Biochemist: The target is small ribosomal subunit protein bS18: MSTPKKDKNNKEVDKTDVKTPVKVRRAKKKICAFCVDKVERIDYKDVAKLKKYISERGKILPRRISGNCAKHQRQLTVAIKRARHIALLPYTAD

The starting minibinder is: PPYTIEEIDEDIYGNPYIMYFFEGNLEGVKDFILNYAPEAQELADAIERAYEELEPEKDPKQYYIIDYELGDVRMEVIVDGDLNFYLTIWQ

Co-folded model of the target and the binder:
Amino acid sequence: MSTPKKDKNNKEVDKTDVKTPVKVRRAKKKICAFCVDKVERIDYKDVAKLKKYISERGKILPRRISGNCAKHQRQLTVAIKRARHIALLPYTAD
Amino acid sequence: PPYTIEEIDEDIYGNPYIMYFFEGNLEGVKDFILNYAPEAQELADAIERAYEELEPEKDPKQYYIIDYELGDVRMEVIVDGDLNFYLTIWQ
């Protein structure tokens, strides 16, 4: 029996009887928000902002998808790895 | 080869991966995946559906992220609005 979950509309729920190995999400590319905001140095302690550039599997989004300029993409990569190193970003798995 | 290697790195949990870039080559990315993991037909099908659903002329910023995990095989595919493919395979 499938139960529609509560959902608001997001019908993730689904046919609860079977799980598939595939999970699909749609999203939109971003522009370089760091350039728009004239950010000179990306703060590795601002985890909420960093998380926007990390996929559900924990991979840093590639530059063509993140929209970042090359300079900010390099800074972002460093900031994320630093935050992981000191455990500000979640360790646990998906 | 039908791809270039876009990145070799680690995710935020320290797990190594290789990311391949397939420029406009739906059949190439599907063939690569099925050679690597013959049981991953469902992933190949989802990639093709995402490719068919994207409308680059109307919404070039849309993309799909498709995660696949079965057993020890973990892959992630981004199908972007330019109809290119980023295939990540965790090692």

Structural biologist: All structures here are computed, and every verdict on binding comes from a predicted interface score rather than a measurement.

Biochemist: The first variant is D11Q, in the binder's first strand. D11 makes a backbone hydrogen bond to target R84. What happens?

Structural biologist: It is predicted to weaken binding, so the starting design remains the running best. The variant has no reliable placement. Glutamine could make the same backbone bond, so the lost charge or extra length may matter near target R57 and K59.

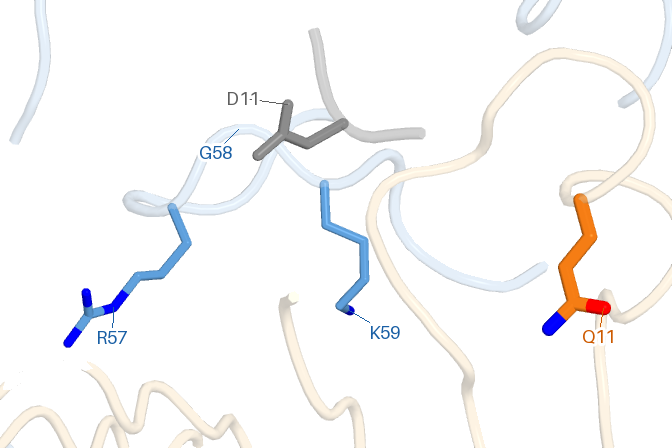
D11Q overlaid on the earlier pose near target R57, G58 and K59, with the old side chain gray, the new one orange and target residues blue. In every panel, a dashed line is a polar contact in that particular model; the text follows the consensus of the predictions, so the two can differ.

Biochemist: And D67N, in strand 3? D67 pairs its backbone with target K23, forms a salt bridge with R57 and lies near E56.

Structural biologist: The score hardly moves, and D67 stays. Asparagine keeps the backbone bond and touches target R57. Losing the salt bridge may be offset by removing repulsion from E56.

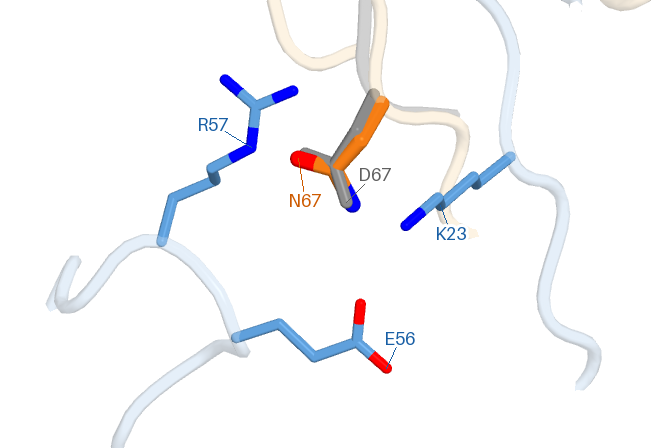
D67N with target K23, E56 and R57.

Biochemist: What about I12V? This loop residue touches target I54 and G58, and its backbone bonds to G58 and R84.

Structural biologist: Predicted binding is essentially unchanged, so I12 stays. Valine preserves those contacts and also rests against target R84, suggesting that either branched hydrophobic residue fits.

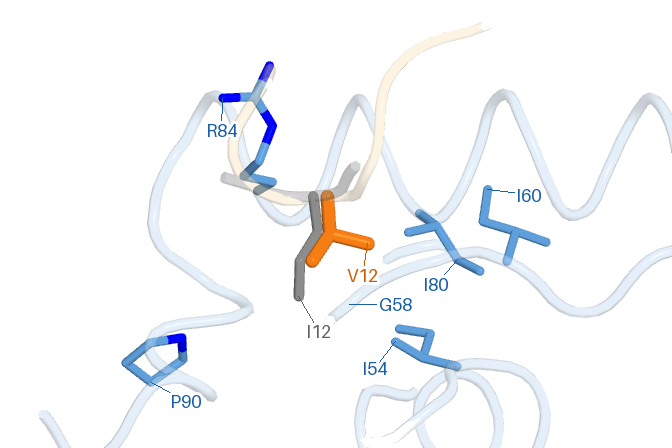
I12V with target I54, G58 and R84.

Biochemist: Next is Q62R in strand 3, where glutamine hydrogen-bonds to target R26 and lies against K28.

Structural biologist: This is superior by the score and becomes the running best. Arginine lies along target R26, A27 and K28. Its long side chain may add enough contact to outweigh the neighboring positive charges.

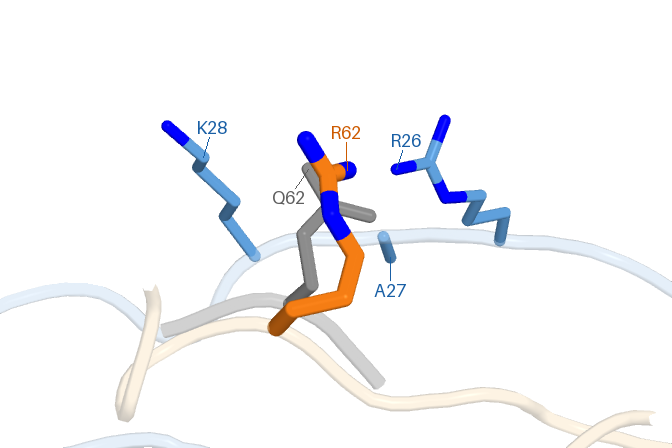
Q62R with target R26, A27 and K28.

Biochemist: How do E10W, Y64Q and I78Q fare together? E10 forms a salt bridge with target R84, Y64 covers V24 and R26, and I78 meets P62 and I65.

Structural biologist: They are predicted to destabilize the complex severely and are dropped. The pose is uncertain. Losing a charge pair and two largely nonpolar contacts could explain it, but no mutation can be singled out.

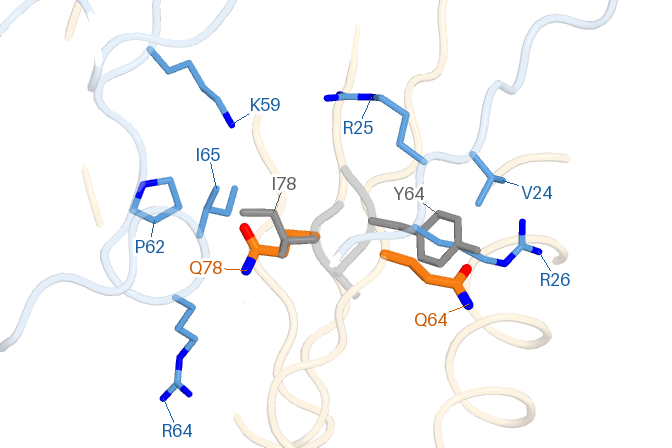
Y64Q and I78Q with target V24, R26, P62 and I65.

Biochemist: E69D shortens an acid in strand 3. E69 bonds to the backbone of target P21 and forms a salt bridge with R57.

Structural biologist: The two designs score about alike, and E69 stays. Aspartate maintains both interactions in this model.

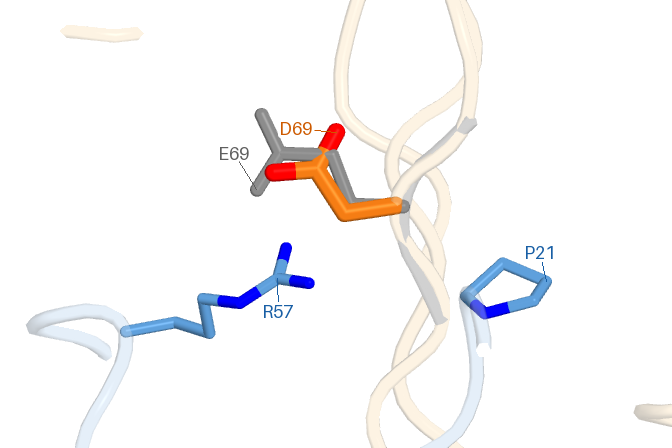
E69D with target P21 and R57.

Biochemist: And R74K in strand 4, where arginine sits near the like charge of target R57?

Structural biologist: There is no real change by the score, so it is set aside. Lysine leaves a positive charge in the same neighborhood, which probably explains the tie.

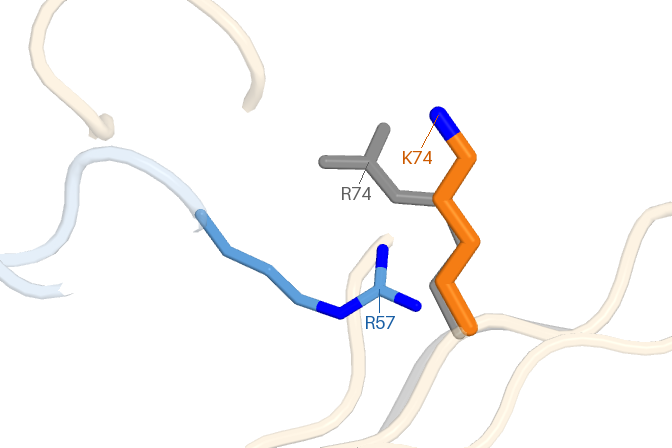
R74K beside target R57.

Biochemist: Now E10M, D11N and L70M. In the running best, E10 pairs with target R84, D11 touches G58 and L70 grazes P21.

Structural biologist: The combination is inferior by the score and is discarded. N11 bonds to the backbone of target R57 and M70 settles against P21, but M10 only brushes R84. Binder E76 also loses its bond to target S55. Removing two acids facing a basic target may outweigh the gains.

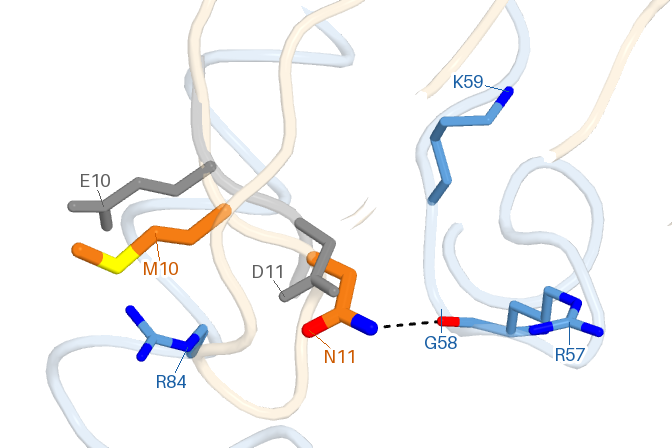
D11N and E10M with target R57, G58, K59 and R84.

Biochemist: What does D11L do at that contact with target G58?

Structural biologist: Predicted binding weakens sharply, so D11 stays. No dependable pose emerges. Together with the glutamine and asparagine variants, this suggests that a short, acidic side chain suits the spot.

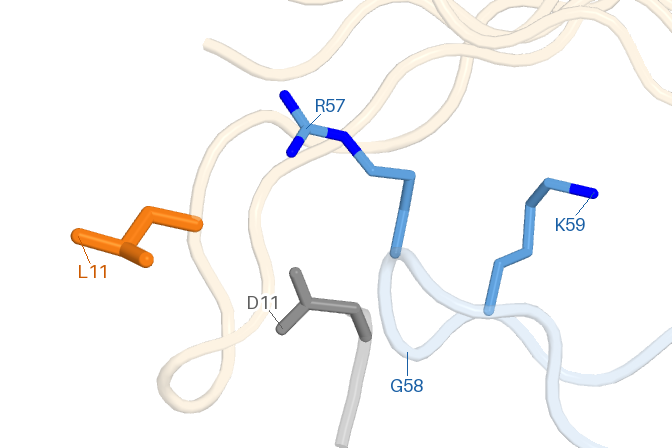
D11L overlaid on the earlier pose near target R57, G58 and K59.

Biochemist: E42W is in the second helix, where glutamate lies against target P21 and V22.

Structural biologist: It is far inferior by the score and is rejected. The model cannot place it confidently. Tryptophan may crowd this stretch, or the acid may be needed near so basic a target.

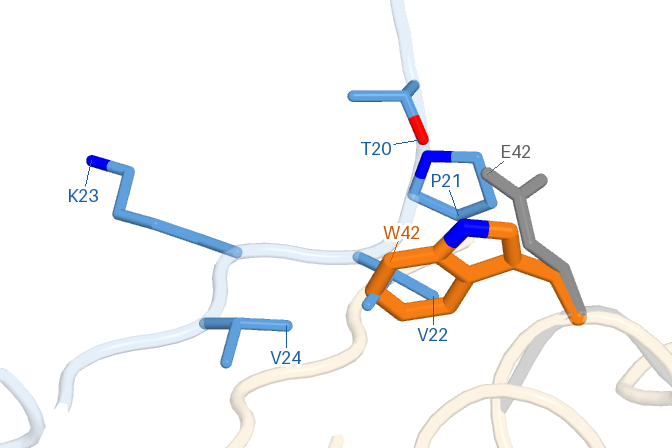
E42W overlaid on the earlier pose near target P21, V22 and K23.

Biochemist: What about M19I, E42I and I78M? M19, in strand 2, touches target K59 and P62. E42 meets target P21 and V22, and I78 meets P62 and I65.

Structural biologist: The set is predicted to destabilize the complex and is not kept. With the pose unresolved, I can only infer that reshaping the contacts around target P62, or again losing the acid at binder position 42, is costly.

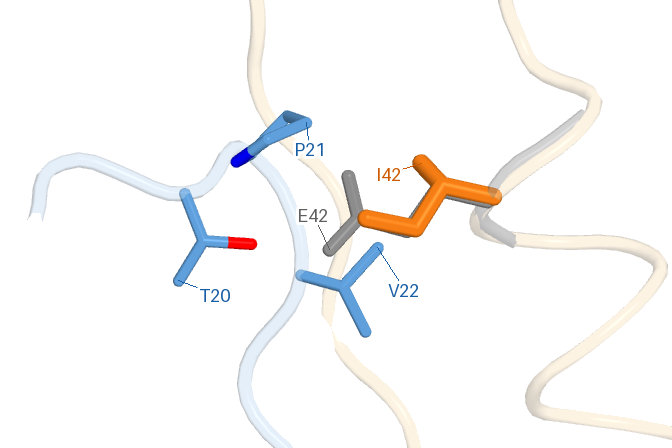
E42I overlaid on the earlier pose near target T20, P21 and V22.

Biochemist: T88S removes a methyl group in strand 5, where threonine touches target K59.

Structural biologist: That is predicted to strengthen binding, and it joins Q62R in the running best. Serine still touches target K59, while binder E76 now nestles against R57 and K59. The smaller residue may give these side chains room to settle.

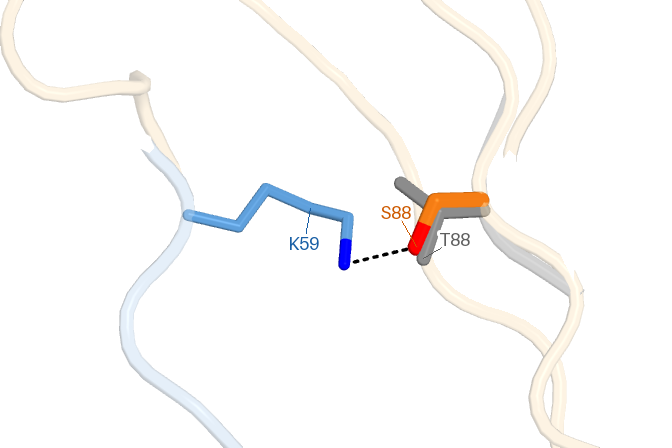
T88S with target K59.

Biochemist: And E76M? That strand 4 glutamate also hydrogen-bonds to target S55 and forms a salt bridge with K59.

Structural biologist: The complex is predicted to be much less stable, so E76 stays. Methionine touches target K59 but can make neither polar interaction. Binder D9 and E10 lose their salt bridges too, while E6 and E7 gain others. The glutamate probably anchors the alignment.

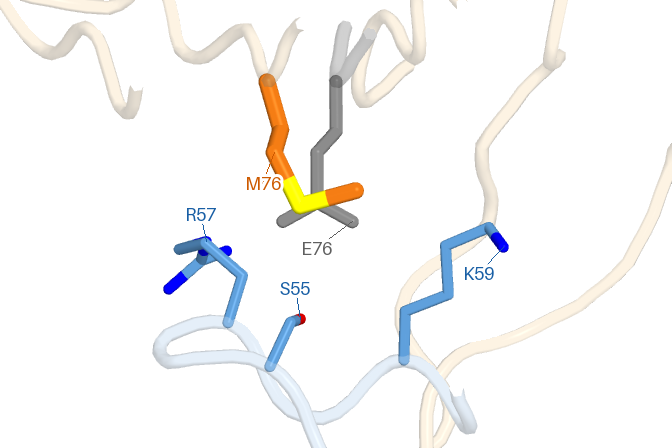
E76M with target S55, R57 and K59.

Biochemist: Next come K61W, Y63F and I78Y. K61 pairs with the backbone of target K29. Y63 pairs with that of target A27 and touches K28, K29 and I65, while I78 meets target P62 and I65.

Structural biologist: This variant is inferior by the score and is dropped. The pairing shifts: W61 bonds to target C32 and F63 to K30, while Y78 reaches R63 and R64. The added bulk may favor a poorer alignment, though the individual effects are unknown.

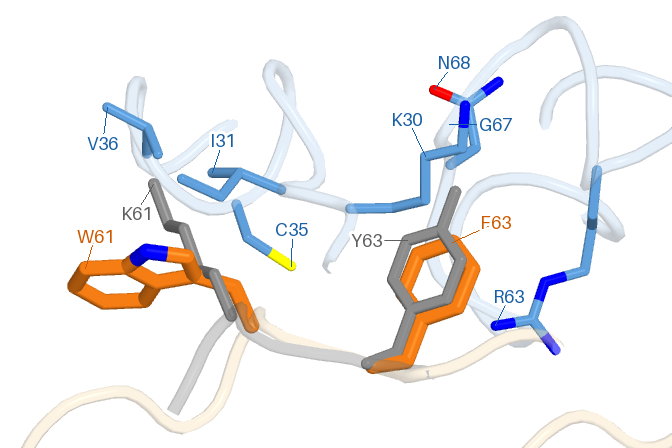
Y63F and K61W, with the old binder overlaid on the new pose, near target K30, I31, C35 and V36.

Biochemist: K61D alone reverses the charge on the loop residue that bonds to target K29.

Structural biologist: Predicted binding stays about level, and K61 is retained. Aspartate keeps the backbone bond and touches target K28 and K29, so charge seems to matter little here.

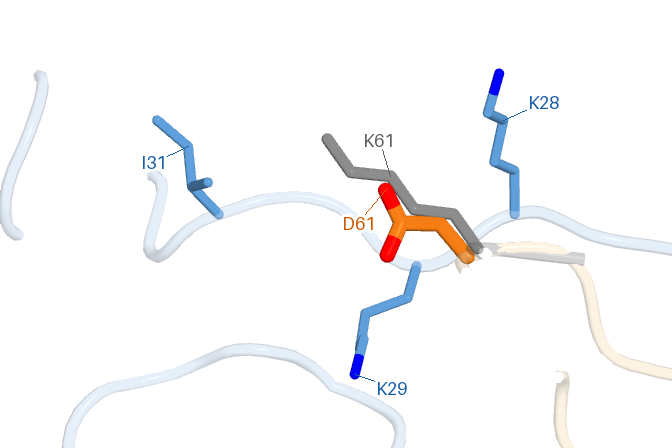
K61D with target K28, K29 and I31.

Biochemist: How about K61Q, D80V and W90Y? K61 has that backbone bond, D80 skims target K29, R64 and I65, and W90 lies against target R57 and K59.

Structural biologist: A large loss of binding is predicted, and none is kept. No trustworthy pose results. Since position 61 tolerates aspartate, I suspect the lost acid at 80 or the smaller ring at 90, but neither is isolated.

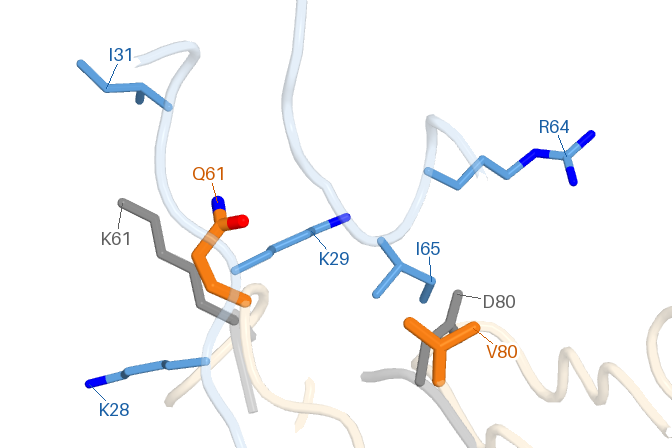
K61Q and D80V with target K28, K29, R64 and I65.

Biochemist: Now P60M is combined with D67N and R74K. Loop residue P60 has no consistent target contact. D67 bonds to target K23 and R57 near E56, and R74 touches R57.

Structural biologist: This is far superior by the score, and all three enter the running best. M60 makes a backbone hydrogen bond to target K29. N67 keeps the backbone pairing without the salt bridge or the repulsion, and K74 still touches target R57. Binder I65 gains contact with target R25, while R62 loses R26 and A27.

Replacing proline frees a backbone NH and loosens the loop, which may extend the strand pairing. The other two mutations were neutral alone in earlier designs, but P60M never appears alone, so the credit belongs to the combination.

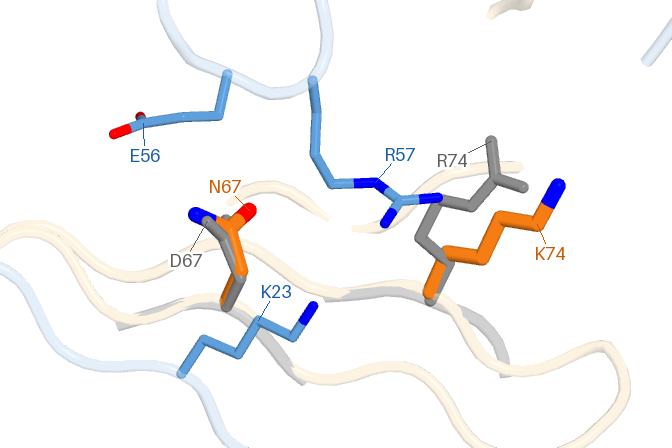
D67N and R74K with target K23, E56 and R57.

Biochemist: What does E69D do in this background? E69 still bonds to target P21 and R57.

Structural biologist: This time it is predicted to weaken binding, so E69 stays. Aspartate keeps both bonds, and binder I12 loses contact with target P90. Those contacts don't readily explain the difference from the earlier tie.

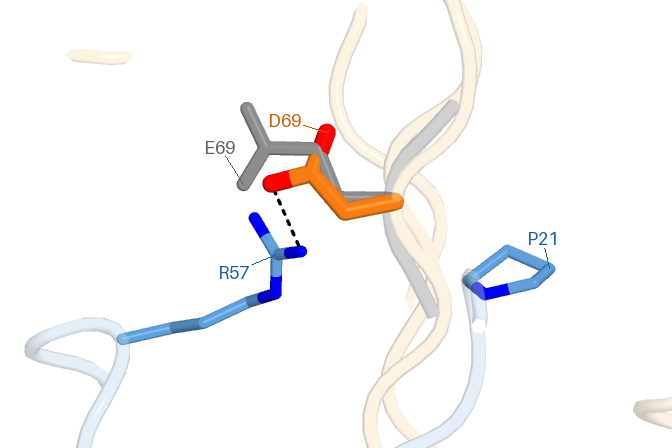
E69D with target P21 and R57.

Biochemist: And A44V in the second helix, where alanine has no regular contact with the target?

Structural biologist: It makes no appreciable difference to the score and is left out. Valine also stays clear of the target. The backbone bond to target R84 merely passes from binder D11 to I12.

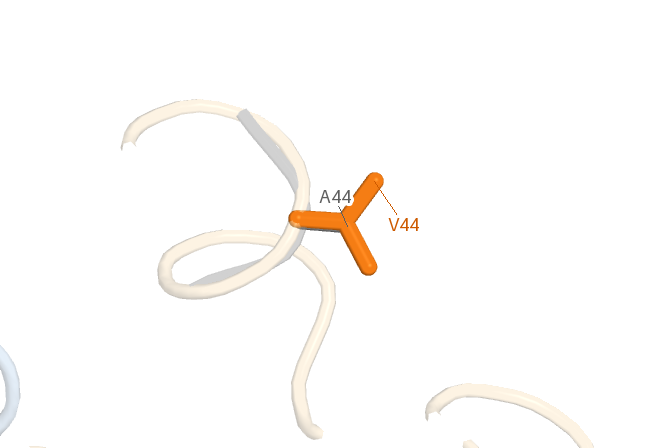
A44V, with no target residue close enough to be drawn.

Biochemist: Which design is best overall?

Structural biologist: The one carrying P60M, Q62R, D67N, R74K and T88S. It is far superior to the start by the score, with a confidently predicted interface: PPYTIEEIDEDIYGNPYIMYFFEGNLEGVKDFILNYAPEAQELADAIERAYEELEPEKDMKRYYIINYELGDVKMEVIVDGDLNFYLSIWQ

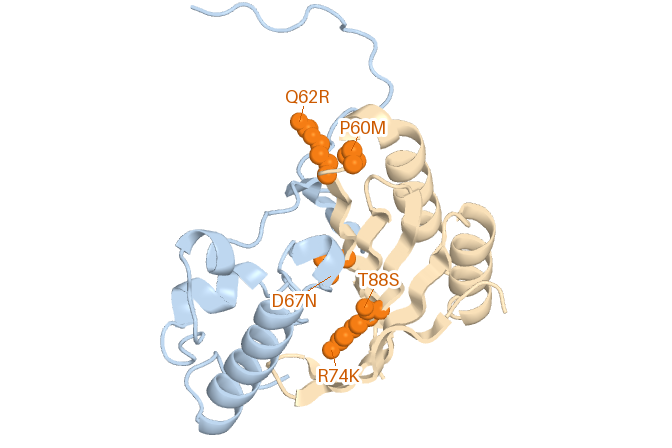
The final complex, with the target pale blue, the binder pale orange and the side chains that differ from the start as orange spheres.

Biochemist: So what does this target want from a binder?

Structural biologist: The predictions favor backbone pairing between binder residues 60 to 69 and target P21 to K29, with methionine rather than proline at 60 in the best combination and arginine at 62. They favor acids facing the basic surface: most clearly D11 near target G58 and E76 at S55 and K59, with E69 at R57 and probably D9 and E10 at K81 and R84.

Nonpolar and aromatic residues supply the rest. Isoleucine or valine at binder position 12 meets target I54, Y63 and Y64 line the paired strand, and M19, I78 and Y86 surround target P62. Beside target K59, the models retain W90 and prefer a small serine at 88.

They disfavor removing the acids at 11 and 76, large hydrophobic residues at 42, and the combinations that replace I78. Adding negative charge is no general recipe, since it brings no predicted gain at 61 and is dispensable at 67. Even a conservative mutation such as E69D needs rechecking once the rest of the binder changes.